# Designing a minibinder for an ArsC/Spx/MgsR family protein from Desulfobulbus

Target sequence: MKATIRFFEKPNCTGNARQKAILLSAGHRLIIENLLAYPFTREELRSYFGALSVAQWFNGLAPRVKSGEIDIAAMGEEQALDVMLADPLLIRRPLMEVNGVQLVGFNIEELERIGVSCKESPRLHLLKGVDLEGCPGDAIGIQCDEPRTLPRLG

Starting binder: GEEEEEELDEMMEKLIDMIEEIFEKFEKAEEEDNEEAEEFLFRQLERLIRKLQAYIERAEEEEEREEHN

Predicted starting complex, target first:
């Protein structure tokens, strides 16, 4: 099923580029938004997170989260929204909206469940190199724990 | 027409091939810690992704036009 997906990315993020390539190769259209510059209202941002716990709202690879400066296990909703609106790098990526459904993170099974097929072209098997054996397009688990999307130090 | 649609499909397949090659080269550059190559390859990747989306949009416009003729 072909869809138009609003995709909120961090510019120059290789992980987000892989996710875009997966979606485009399946024939979907993307409306690309810059997560770092998009003028979210507090209510709009909160709506993406739905029933997720506050800890699940955060980009676990963000330096402020990894260092413990931001204690995602102890943070309340209002505090989380305050810090995320001030520092969008803290927001778990990507945020997506398709057919009125809002998603946090990139999960192939969740996309398939809402009718967004990520059936890959035979030629995108190299995107499987993000260590998801048995399911070439299932990158969500790797992105959530993968340090390879960390900033390059030089 | 059918010839134009086949040409768009061929162009999109070539773009997908090029994107896969870029990711392959990017992973090698990352392993070699070659920051200069990574920056170049990323810019090429984004350009190809934009072209692929443009071709998808053209293919949809062409299909819609033929349905209304």
């Amino acid at each position: 099923m072909k869809a138009t997906i609003r995709f909120f990315e961090k510019p120059n993020c290789t992980g987000n580029a892989r996710q875009k390539a997966i979606l485009l190769s399946a024939g979907h259209r993307l409306i690309i938004e810059n997560l770092l510059a998009y003028p979210f209202t507090r209510e709009e941002l909160r709506s993406y997170f739905g029933a997720l716990s506050v800890a699940q709202w955060f980009n676990g690879l963000a330096p402020r989260v990894k260092s413990g400066e931001i204690d995602i296990a102890a943070m309340g909703e209002e505090q989380a929204l305050d810090v995320m609106l001030a520092d969008p790098l803290l927001i778990r990526r990507p945020l997506m909206e398709v057919n009125g459904v809002q998603l946090v993170g990139f999960n192939i099974e969740e996309l398939e469940r809402i009718g967004v097929s990520c059936k890959e072209s035979p030629r995108l098997h190299l995107l499987k190199g993000v260590d998801l054996e048995g399911c070439p397009g299932d990158a969500i688990g790797i992105q959530c724990d993968e340090p390879r999307t960390l900033p390059r130090l030089g | 027409g059918e010839e134009e649609e086949e040409e768009l499909d061929e162009m999109m397949e070539k773009l997908i091939d090029m994107i896969e090659e870029i990711f392959e080269k990017f992973e090698k550059a990352e392993e070699e810690d070659n920051e200069e190559a990574e920056e170049f390859l990323f810019r090429q990747l984004e350009r190809l992704i934009r072209k692929l989306q443009a071709y998808i949009e053209r293919a949809e416009e062409e299909e819609e036009r033929e349905e209304h003729n």

All structures and outcomes here are predicted by computation, and none has been measured.

## Mutant 1

Q: The starting binder has no reliable placement on the target, so its residues have no known partners. Do the predictions advise avoiding p.Glu24Ser/p.Leu52Ile/p.Glu60Asp?

A: Yes, predicted binding drops. The mutant has no reliable placement either, so contacts cannot say why. The starting binder remains the parent sequence.

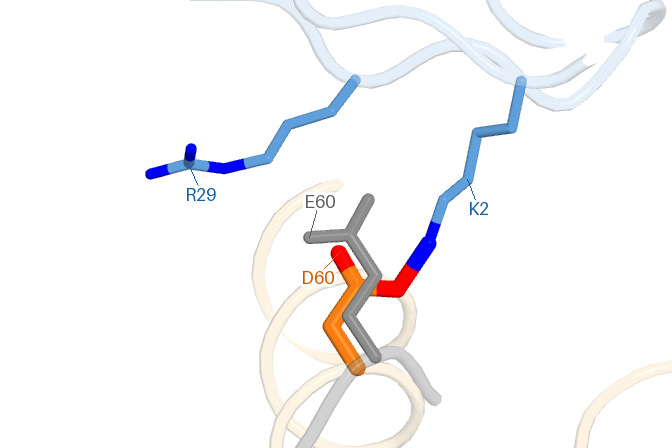
The site of p.Glu60Asp and target Lys2 and Arg29, with old side chains gray, new ones orange and target residues blue. In every panel, a dashed line is a polar contact in that particular model; only those that persist from model to model count as bonds in the text.

## Mutant 2

Q: p.Glu27Val/p.Glu30Lys/p.Glu38Gln replaces three helical glutamates with no established contacts. Is this mutant predicted to bind less well than the parent sequence?

A: Yes, weaker binding is predicted. The binder loses negative charge and still finds no definite position, leaving the cause unclear.

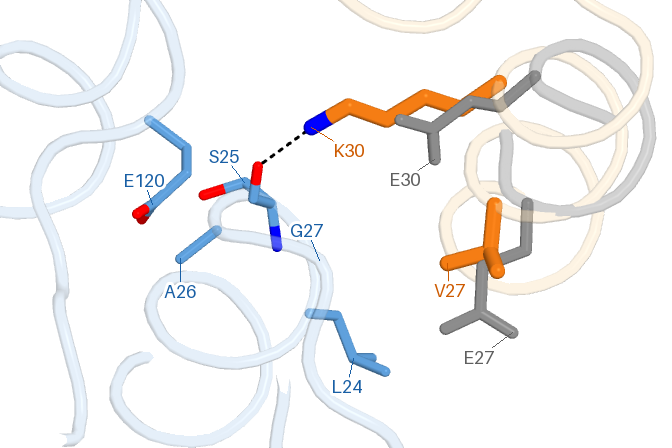
p.Glu27Val and p.Glu30Lys, shown with target Leu24, Ser25 and Glu120.

## Mutant 3

Q: p.Glu20Leu/p.Glu30Arg changes two first-helix glutamates whose partners are unknown. Would ordering it give me a better predicted binder?

A: No, a worse one by prediction. Adding a hydrophobic side chain and a positive charge yields no trustworthy complex to interpret.

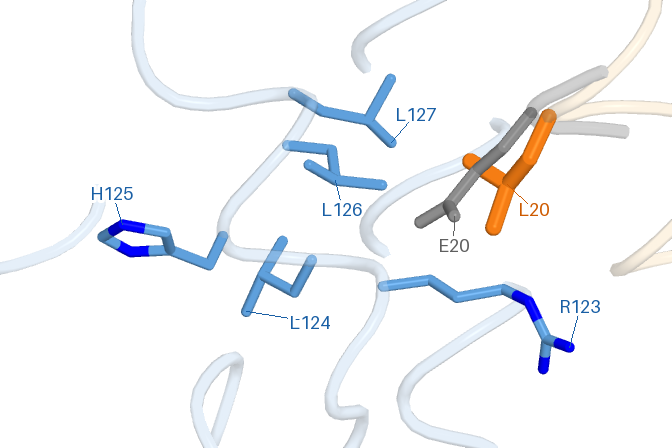
p.Glu20Leu, shown with target Arg123 through Leu127.

## Mutant 4

Q: Binder Glu20, in the first helix, and Asp33, in the connecting loop, have no assigned contacts. Is computed binding better after p.Glu20His/p.Asp33Asn, or not?

A: Not. It computes as worse. Both acids give way to polar side chains, and the docking stays too uncertain to explain the loss.

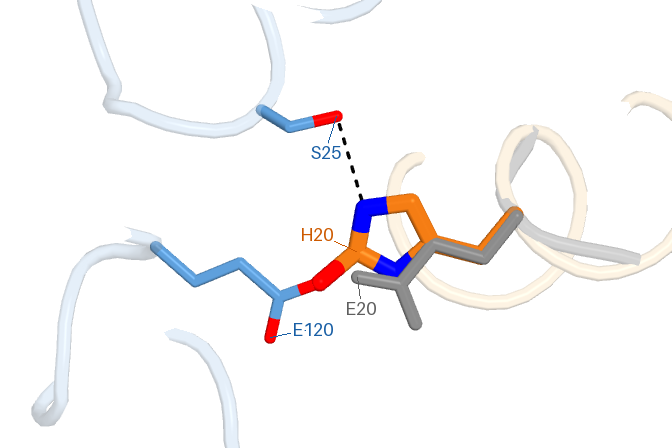
p.Glu20His, shown with target Ser25 and Glu120.

## Mutant 5

Q: p.Phe26Leu/p.Glu46Leu puts a leucine in each helix, at sites with no known partners. Should it be avoided, going by the model?

A: Yes, modelled binding falls. Again no dependable interface emerges to supply a reason.

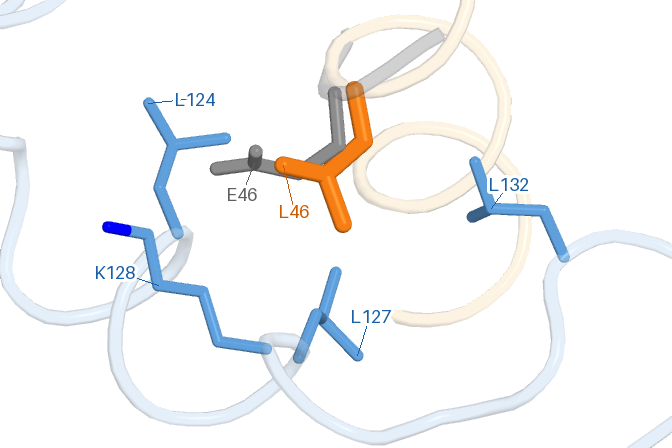
p.Glu46Leu, shown with target Leu124, Leu127, Lys128 and Leu132.

## Mutant 6

Q: p.Leu52Phe/p.Glu57Asp enlarges one second-helix side chain and shortens another, neither with established contacts. Would it be expected to bind less well than the parent sequence?

A: Yes, weaker binding is expected. Aspartate suits helices less than glutamate does, but without a settled complex that explanation is a guess.

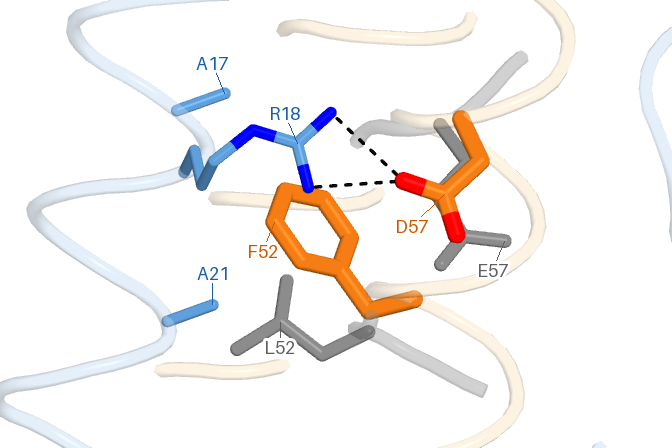
p.Leu52Phe and p.Glu57Asp, shown with target Ala17, Arg18 and Ala21.

## Mutant 7

Q: p.Ile16Leu/p.Phe42Met exchanges one hydrophobic residue in each helix, both without known partners. Would ordering it give me a better predicted binder?

A: Yes, the prediction is a better binder, and it now has a defined position. Binder Leu16 rests against target Ser25 and Arg123, and binder Met42 against target Asn12 and Thr14. Leucine favors helices more than isoleucine does, and flexible methionine may fit where a rigid ring cannot, though either substitution could be responsible. This becomes the parent sequence.

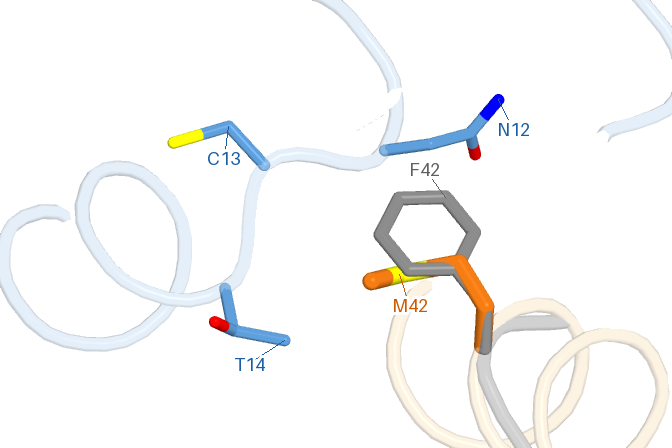
p.Phe42Met, shown with target Asn12, Cys13 and Thr14.

## Mutant 8

Q: In the binder's first helix, Asp17 forms a salt bridge with target Arg123, Phe23 lies against target Ala17 and Arg18, and Phe26 covers target Thr14. Is computed binding better after p.Asp17Glu/p.Phe23Leu/p.Phe26Ile, or not?

A: Not. It computes as far worse, and the defined placement is gone. Glutamate keeps the charge, so suspicion falls on the lost rings, whose broad faces probably cover the target's helix better than smaller side chains can. No substitution is tested alone.

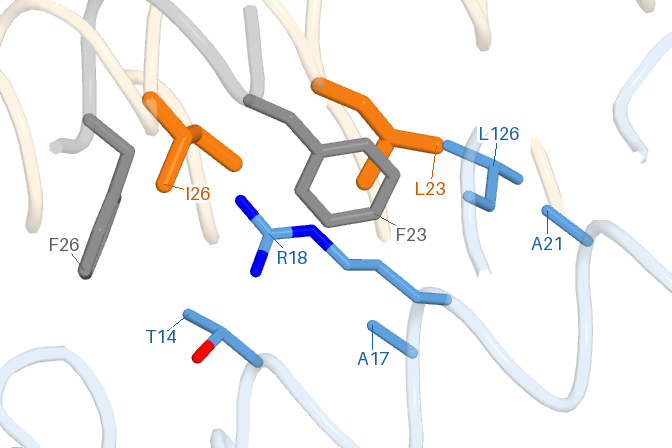
p.Phe23Leu and p.Phe26Ile, shown with target Thr14, Ala17 and Arg18.

## Mutant 9

Q: In the binder's second helix, Ile56 meets target Leu24 and Gly27, while Glu60 only grazes target Lys2, Gly27 and Arg29. Do the predictions advise avoiding p.Ile56Val/p.Glu60Asn?

A: No, it greatly boosts predicted binding. The binder shifts, with Val56 keeping the same partners and Asn60 hydrogen-bonding to the backbone of target Gly27 while leaning on target Arg29. An amide can donate a hydrogen bond to a backbone carbonyl, which neither glutamate nor mutant 1's aspartate normally can. The smaller valine may also allow a closer approach. Both are carried into the new parent sequence.

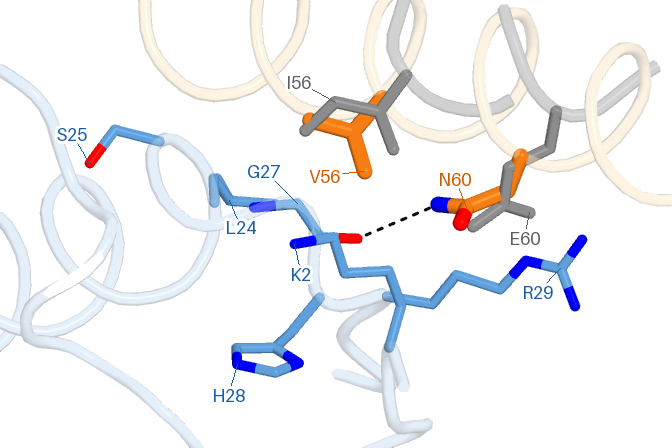
p.Ile56Val and p.Glu60Asn, shown with target Lys2, Leu24, Gly27 and Arg29.

## Mutant 10

Q: Binder Glu35 and Lys51, in the second helix, make no lasting contact with the target. Is p.Glu35His/p.Lys51Arg predicted to bind less well than the parent sequence?

A: No, comparable binding is predicted, probably because the new residues also stay off the interface. The binder moves, bringing its Glu20 into a hydrogen bond with target His125 and its Phe23 against target Leu126, but with no net predicted benefit. The parent sequence stays.

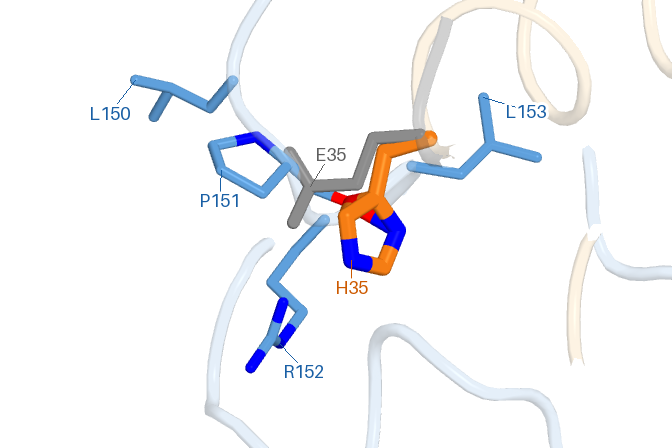
p.Glu35His, shown with target Leu150 through Leu153.

## Mutant 11

Q: Binder Glu27 and Glu64 form salt bridges with target Arg18 and Arg29 respectively, and binder Met42 sits on target Asn12 and Thr14. Would ordering p.Glu27Tyr/p.Met42Tyr/p.Glu64Trp give me a better predicted binder?

A: No, a worse one by prediction. Binder Tyr42 keeps its partners and adds a hydrogen bond to the backbone of target Asn12. However, binder Tyr27 merely brushes the target, Trp64 makes no lasting contact, and a shift takes Phe23 off target Ala17. The lost salt bridges and packing plausibly outweigh the new bond.

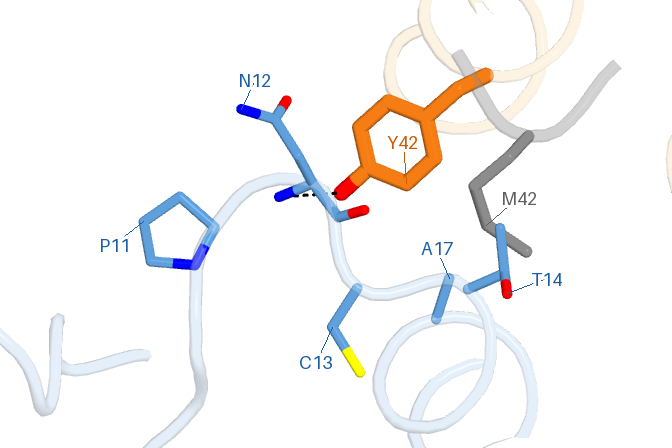
p.Met42Tyr, shown with target Asn12, Thr14 and Ala17.

## Mutant 12

Q: Along the binder's first helix, Glu4 has no regular partner, Met12 grazes target Leu24, and Asp17 pairs with target Arg123. Is computed binding better after p.Glu4Arg/p.Met12Ile/p.Asp17Arg, or not?

A: Better, yes, as computed. Binder Arg4 remains free, Ile12 settles against target Arg123, and Arg17 lies on target Leu126. As the binder shifts, its Glu13 and Leu16 also reach target Leu126, and its Asp9 picks up a salt bridge to target Arg123. Binder Glu20 lets go of both those target residues, and binder Val56 leaves target Leu24.

Reversing a charge is probably tolerable because another acid takes over, while the nonpolar stems of long side chains help bury the target's leucine. All three substitutions enter the parent sequence, with the credit undivided.

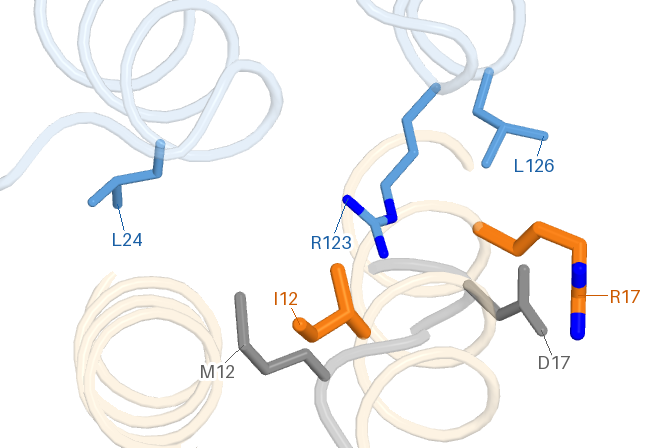
p.Met12Ile and p.Asp17Arg, shown with target Leu24, Arg123 and Leu126.

## Mutant 13

Q: In the binder's second helix, Ile49 nestles against target Ala17 and Lys20, and Glu57 forms a salt bridge with target Arg29. Should p.Ile49Met/p.Glu57Tyr be avoided, going by the model?

A: Yes, modelled binding drops. Binder Met49 touches target Lys20 and Ala21 instead, Tyr57 hardly reaches target Arg29, and Asn60 loses a hydrogen bond to target Lys2. The missing charge pair is a likely cost, though the altered packing may contribute.

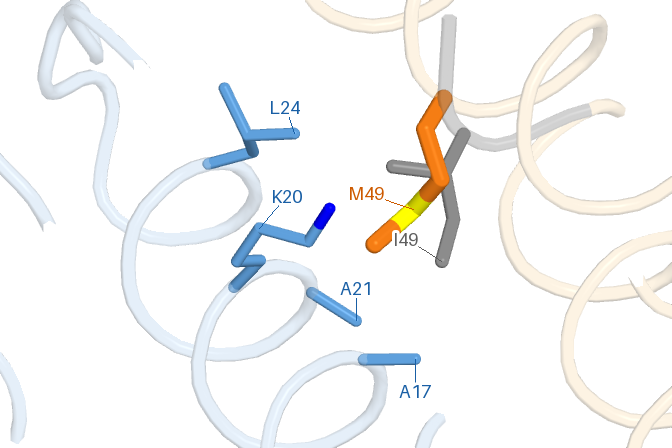
p.Ile49Met, shown with target Ala17, Lys20 and Ala21.

## Mutant 14

Q: Binder Glu20 now forms a salt bridge with target Arg18, lies against target Leu127 and Lys128, and hydrogen-bonds to the latter's backbone. Binder Glu46 pairs with target Lys20, close to the like charge of target Glu9, and binder Glu57 pairs with target Arg29. Would p.Glu20Trp/p.Glu46Gln/p.Glu57Pro be expected to bind less well than the parent sequence?

A: Yes, much weaker binding is expected. Binder Trp20 touches target Leu127 and Val130, Gln46 hydrogen-bonds to target Asn12, and Pro57 rests on target Arg29, but the salt bridges are gone. The binder shifts, pulling its Ile12 and Leu16 off target Arg123 and its Leu16 off target Leu126. Proline may also distort the second helix, and relieving the repulsion apparently cannot offset these costs.

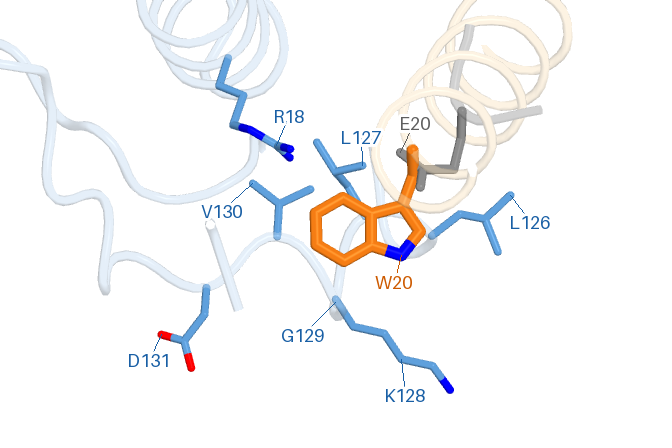
p.Glu20Trp, shown with target Arg18, Leu127, Lys128 and Val130.

## Mutant 15

Q: Binder Glu20 links target Arg18 with the Leu127 and Lys128 loop, and binder Glu63, late in the second helix, pairs with target Lys2. Would ordering p.Glu20Val/p.Glu63Val give me a better predicted binder?

A: No, a worse one by prediction. Binder Val20 touches only target Leu127, Val63 has no lasting partner, and Glu24 loses its salt bridge to target Lys128. Valine offers neither charge nor side-chain hydrogen bonding, which these basic patches seem to reward.

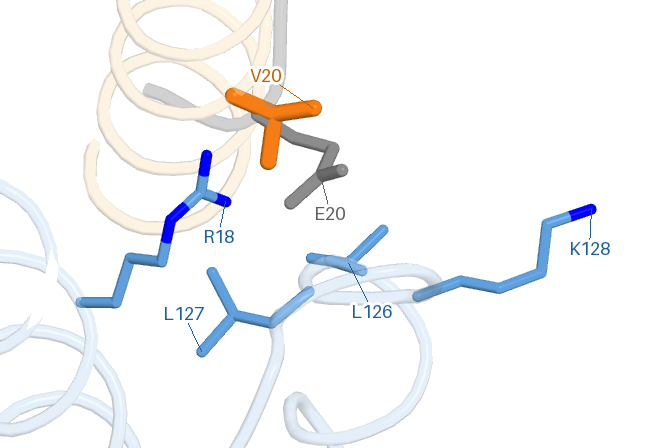
p.Glu20Val, shown with target Arg18, Leu127 and Lys128.

## Mutant 16

Q: Early in the binder's second helix, Glu35 skims target Leu150 and Arg43 has no regular partner. Is computed binding better after p.Glu35His/p.Arg43Gln, or not?

A: Not better; it computes as about the same. Binder His35 just brushes target Arg148, and Gln43 stays free. Both positions appear peripheral, and the parent sequence is retained.

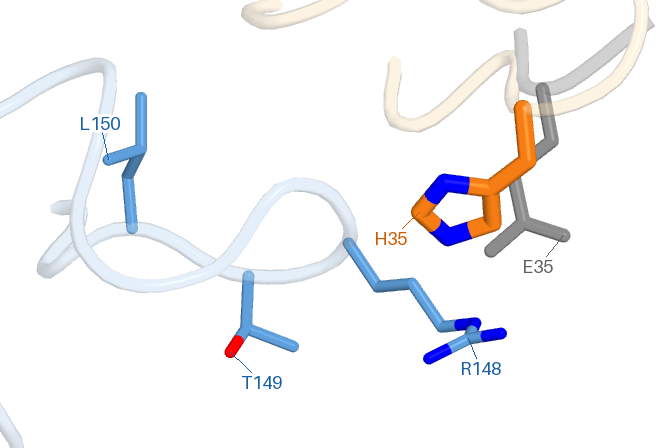
p.Glu35His, shown with target Arg148, Thr149 and Leu150.

## Mutant 17

Q: In the binder's first helix, Asp9 forms a salt bridge with target Arg123 and Glu13 leans on target Leu126. Do the predictions advise avoiding p.Asp9Asn/p.Glu13Ile?

A: Not necessarily; it is predicted to be neutral. Binder Asn9 hydrogen-bonds to the same arginine, and Ile13 covers the same leucine. Either both sites are tolerant or the effects cancel. Neither substitution is kept.

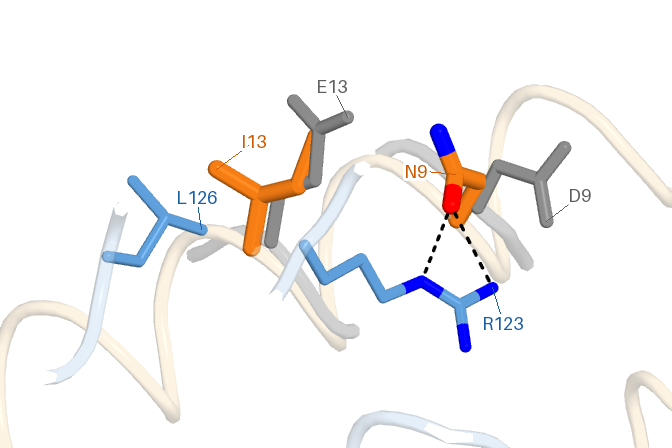
p.Asp9Asn and p.Glu13Ile, shown with target Arg123 and Leu126.

## Mutant 18

Q: Binder Leu16 is tucked among target Ser25, Arg123, Leu126 and Leu127, while binder Phe26 covers target Thr14. Is p.Leu16Asn/p.Phe26Ser predicted to bind less well than the parent sequence?

A: Yes, far weaker binding is predicted, and the binder no longer docks reliably. Small polar side chains probably leave these surfaces poorly covered, and asparagine is costly to bury beside leucines. Their separate effects are unknown.

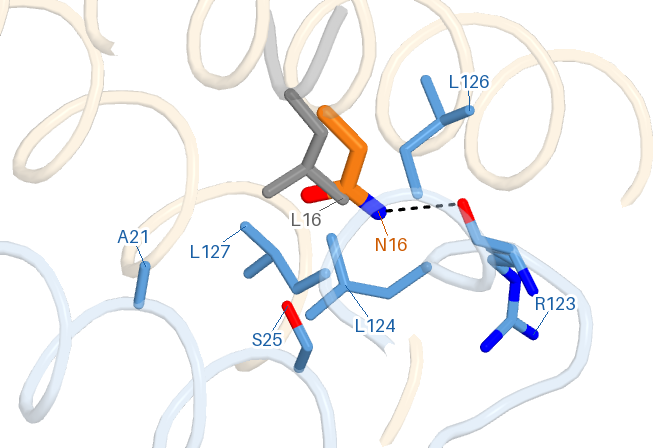
p.Leu16Asn, shown with target Ser25, Arg123, Leu126 and Leu127.

## Mutant 19

Q: Binder Leu16 occupies that same pocket, and binder Glu20, one turn along, reaches target Arg18, Leu127 and Lys128. Would ordering p.Leu16Phe/p.Glu20Asp give me a better predicted binder?

A: No, a much worse one by prediction. Binder Phe16 keeps leucine's partners. Binder Asp20 still touches target Lys128 and bonds to its backbone, but misses target Arg18 and Leu127, and binder Glu24 loses its salt bridge to target Lys128. Aspartate is probably too short despite having the same charge, and the ring may also crowd the pocket.

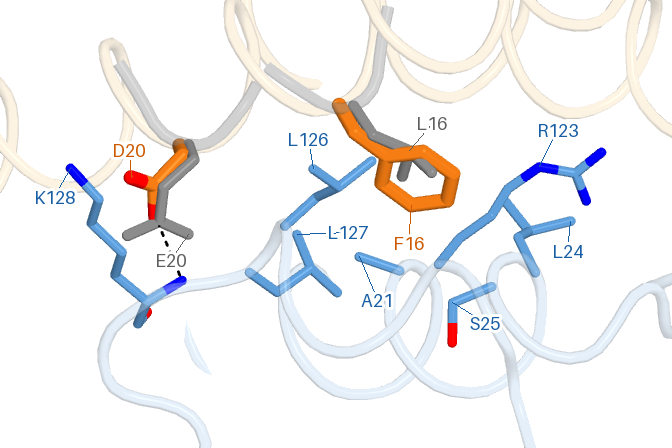
p.Leu16Phe and p.Glu20Asp, shown with target Ser25, Arg123, Leu126, Leu127 and Lys128.

## What this target wants

The best design is mutant 12, carrying p.Glu4Arg/p.Met12Ile/p.Ile16Leu/p.Asp17Arg/p.Phe42Met/p.Ile56Val/p.Glu60Asn. It is predicted to bind far better than the starting binder, with a confidently modelled interface.

Final binder: GEEREEELDEMIEKLLRMIEEIFEKFEKAEEEDNEEAEEFLMRQLERLIRKLQAYVERANEEEEREEHN

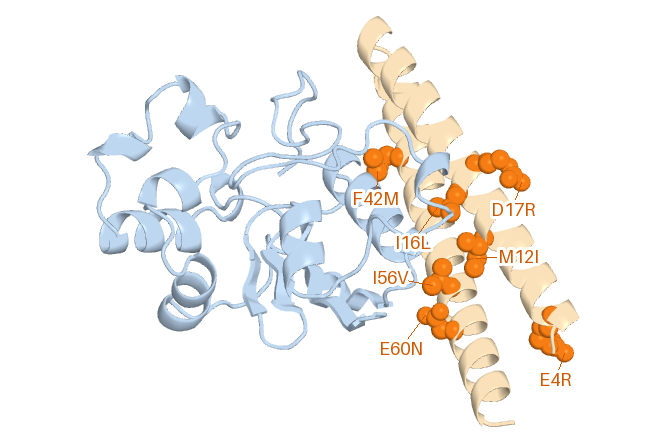
The whole final complex, with the target pale blue, the binder pale orange and side chains that differ from the start as orange spheres.

The predictions favor two helices with nonpolar contacts flanked by acids, although every inference rests on substitutions made in groups. On the binder's first helix, they favor Leu16 in the pocket by target Leu126 and Leu127, supported by binder Ile12 and Arg17. They also favor the binder's Phe23 and Phe26 rings over target Thr14, Ala17 and Arg18. Binder position 20 appears to need glutamate's combination of charge and reach.

On the second helix, the favored design has flexible Met42 by target Asn12 and Thr14, with binder Leu45, Ile49, Leu52 and Gln53 lining the target helix from Ala17 to Leu24. Compact binder Val56 and the amide of binder Asn60 meet target Gly27. Around this core, binder Asp9, Glu24, Glu46, Glu57 and Glu63 pair with target Arg123, Lys128, Lys20, Arg29 and Lys2 respectively.

Binder positions 35, 43 and 51 look tolerant, as does the pairing of Asn9 with Ile13. The predictions disfavor mutants that shrink the phenylalanines, put a polar or bulkier residue at binder position 16, shorten binder Glu20, introduce proline into the second helix, or trade salt-bridging glutamates for hydrophobic side chains.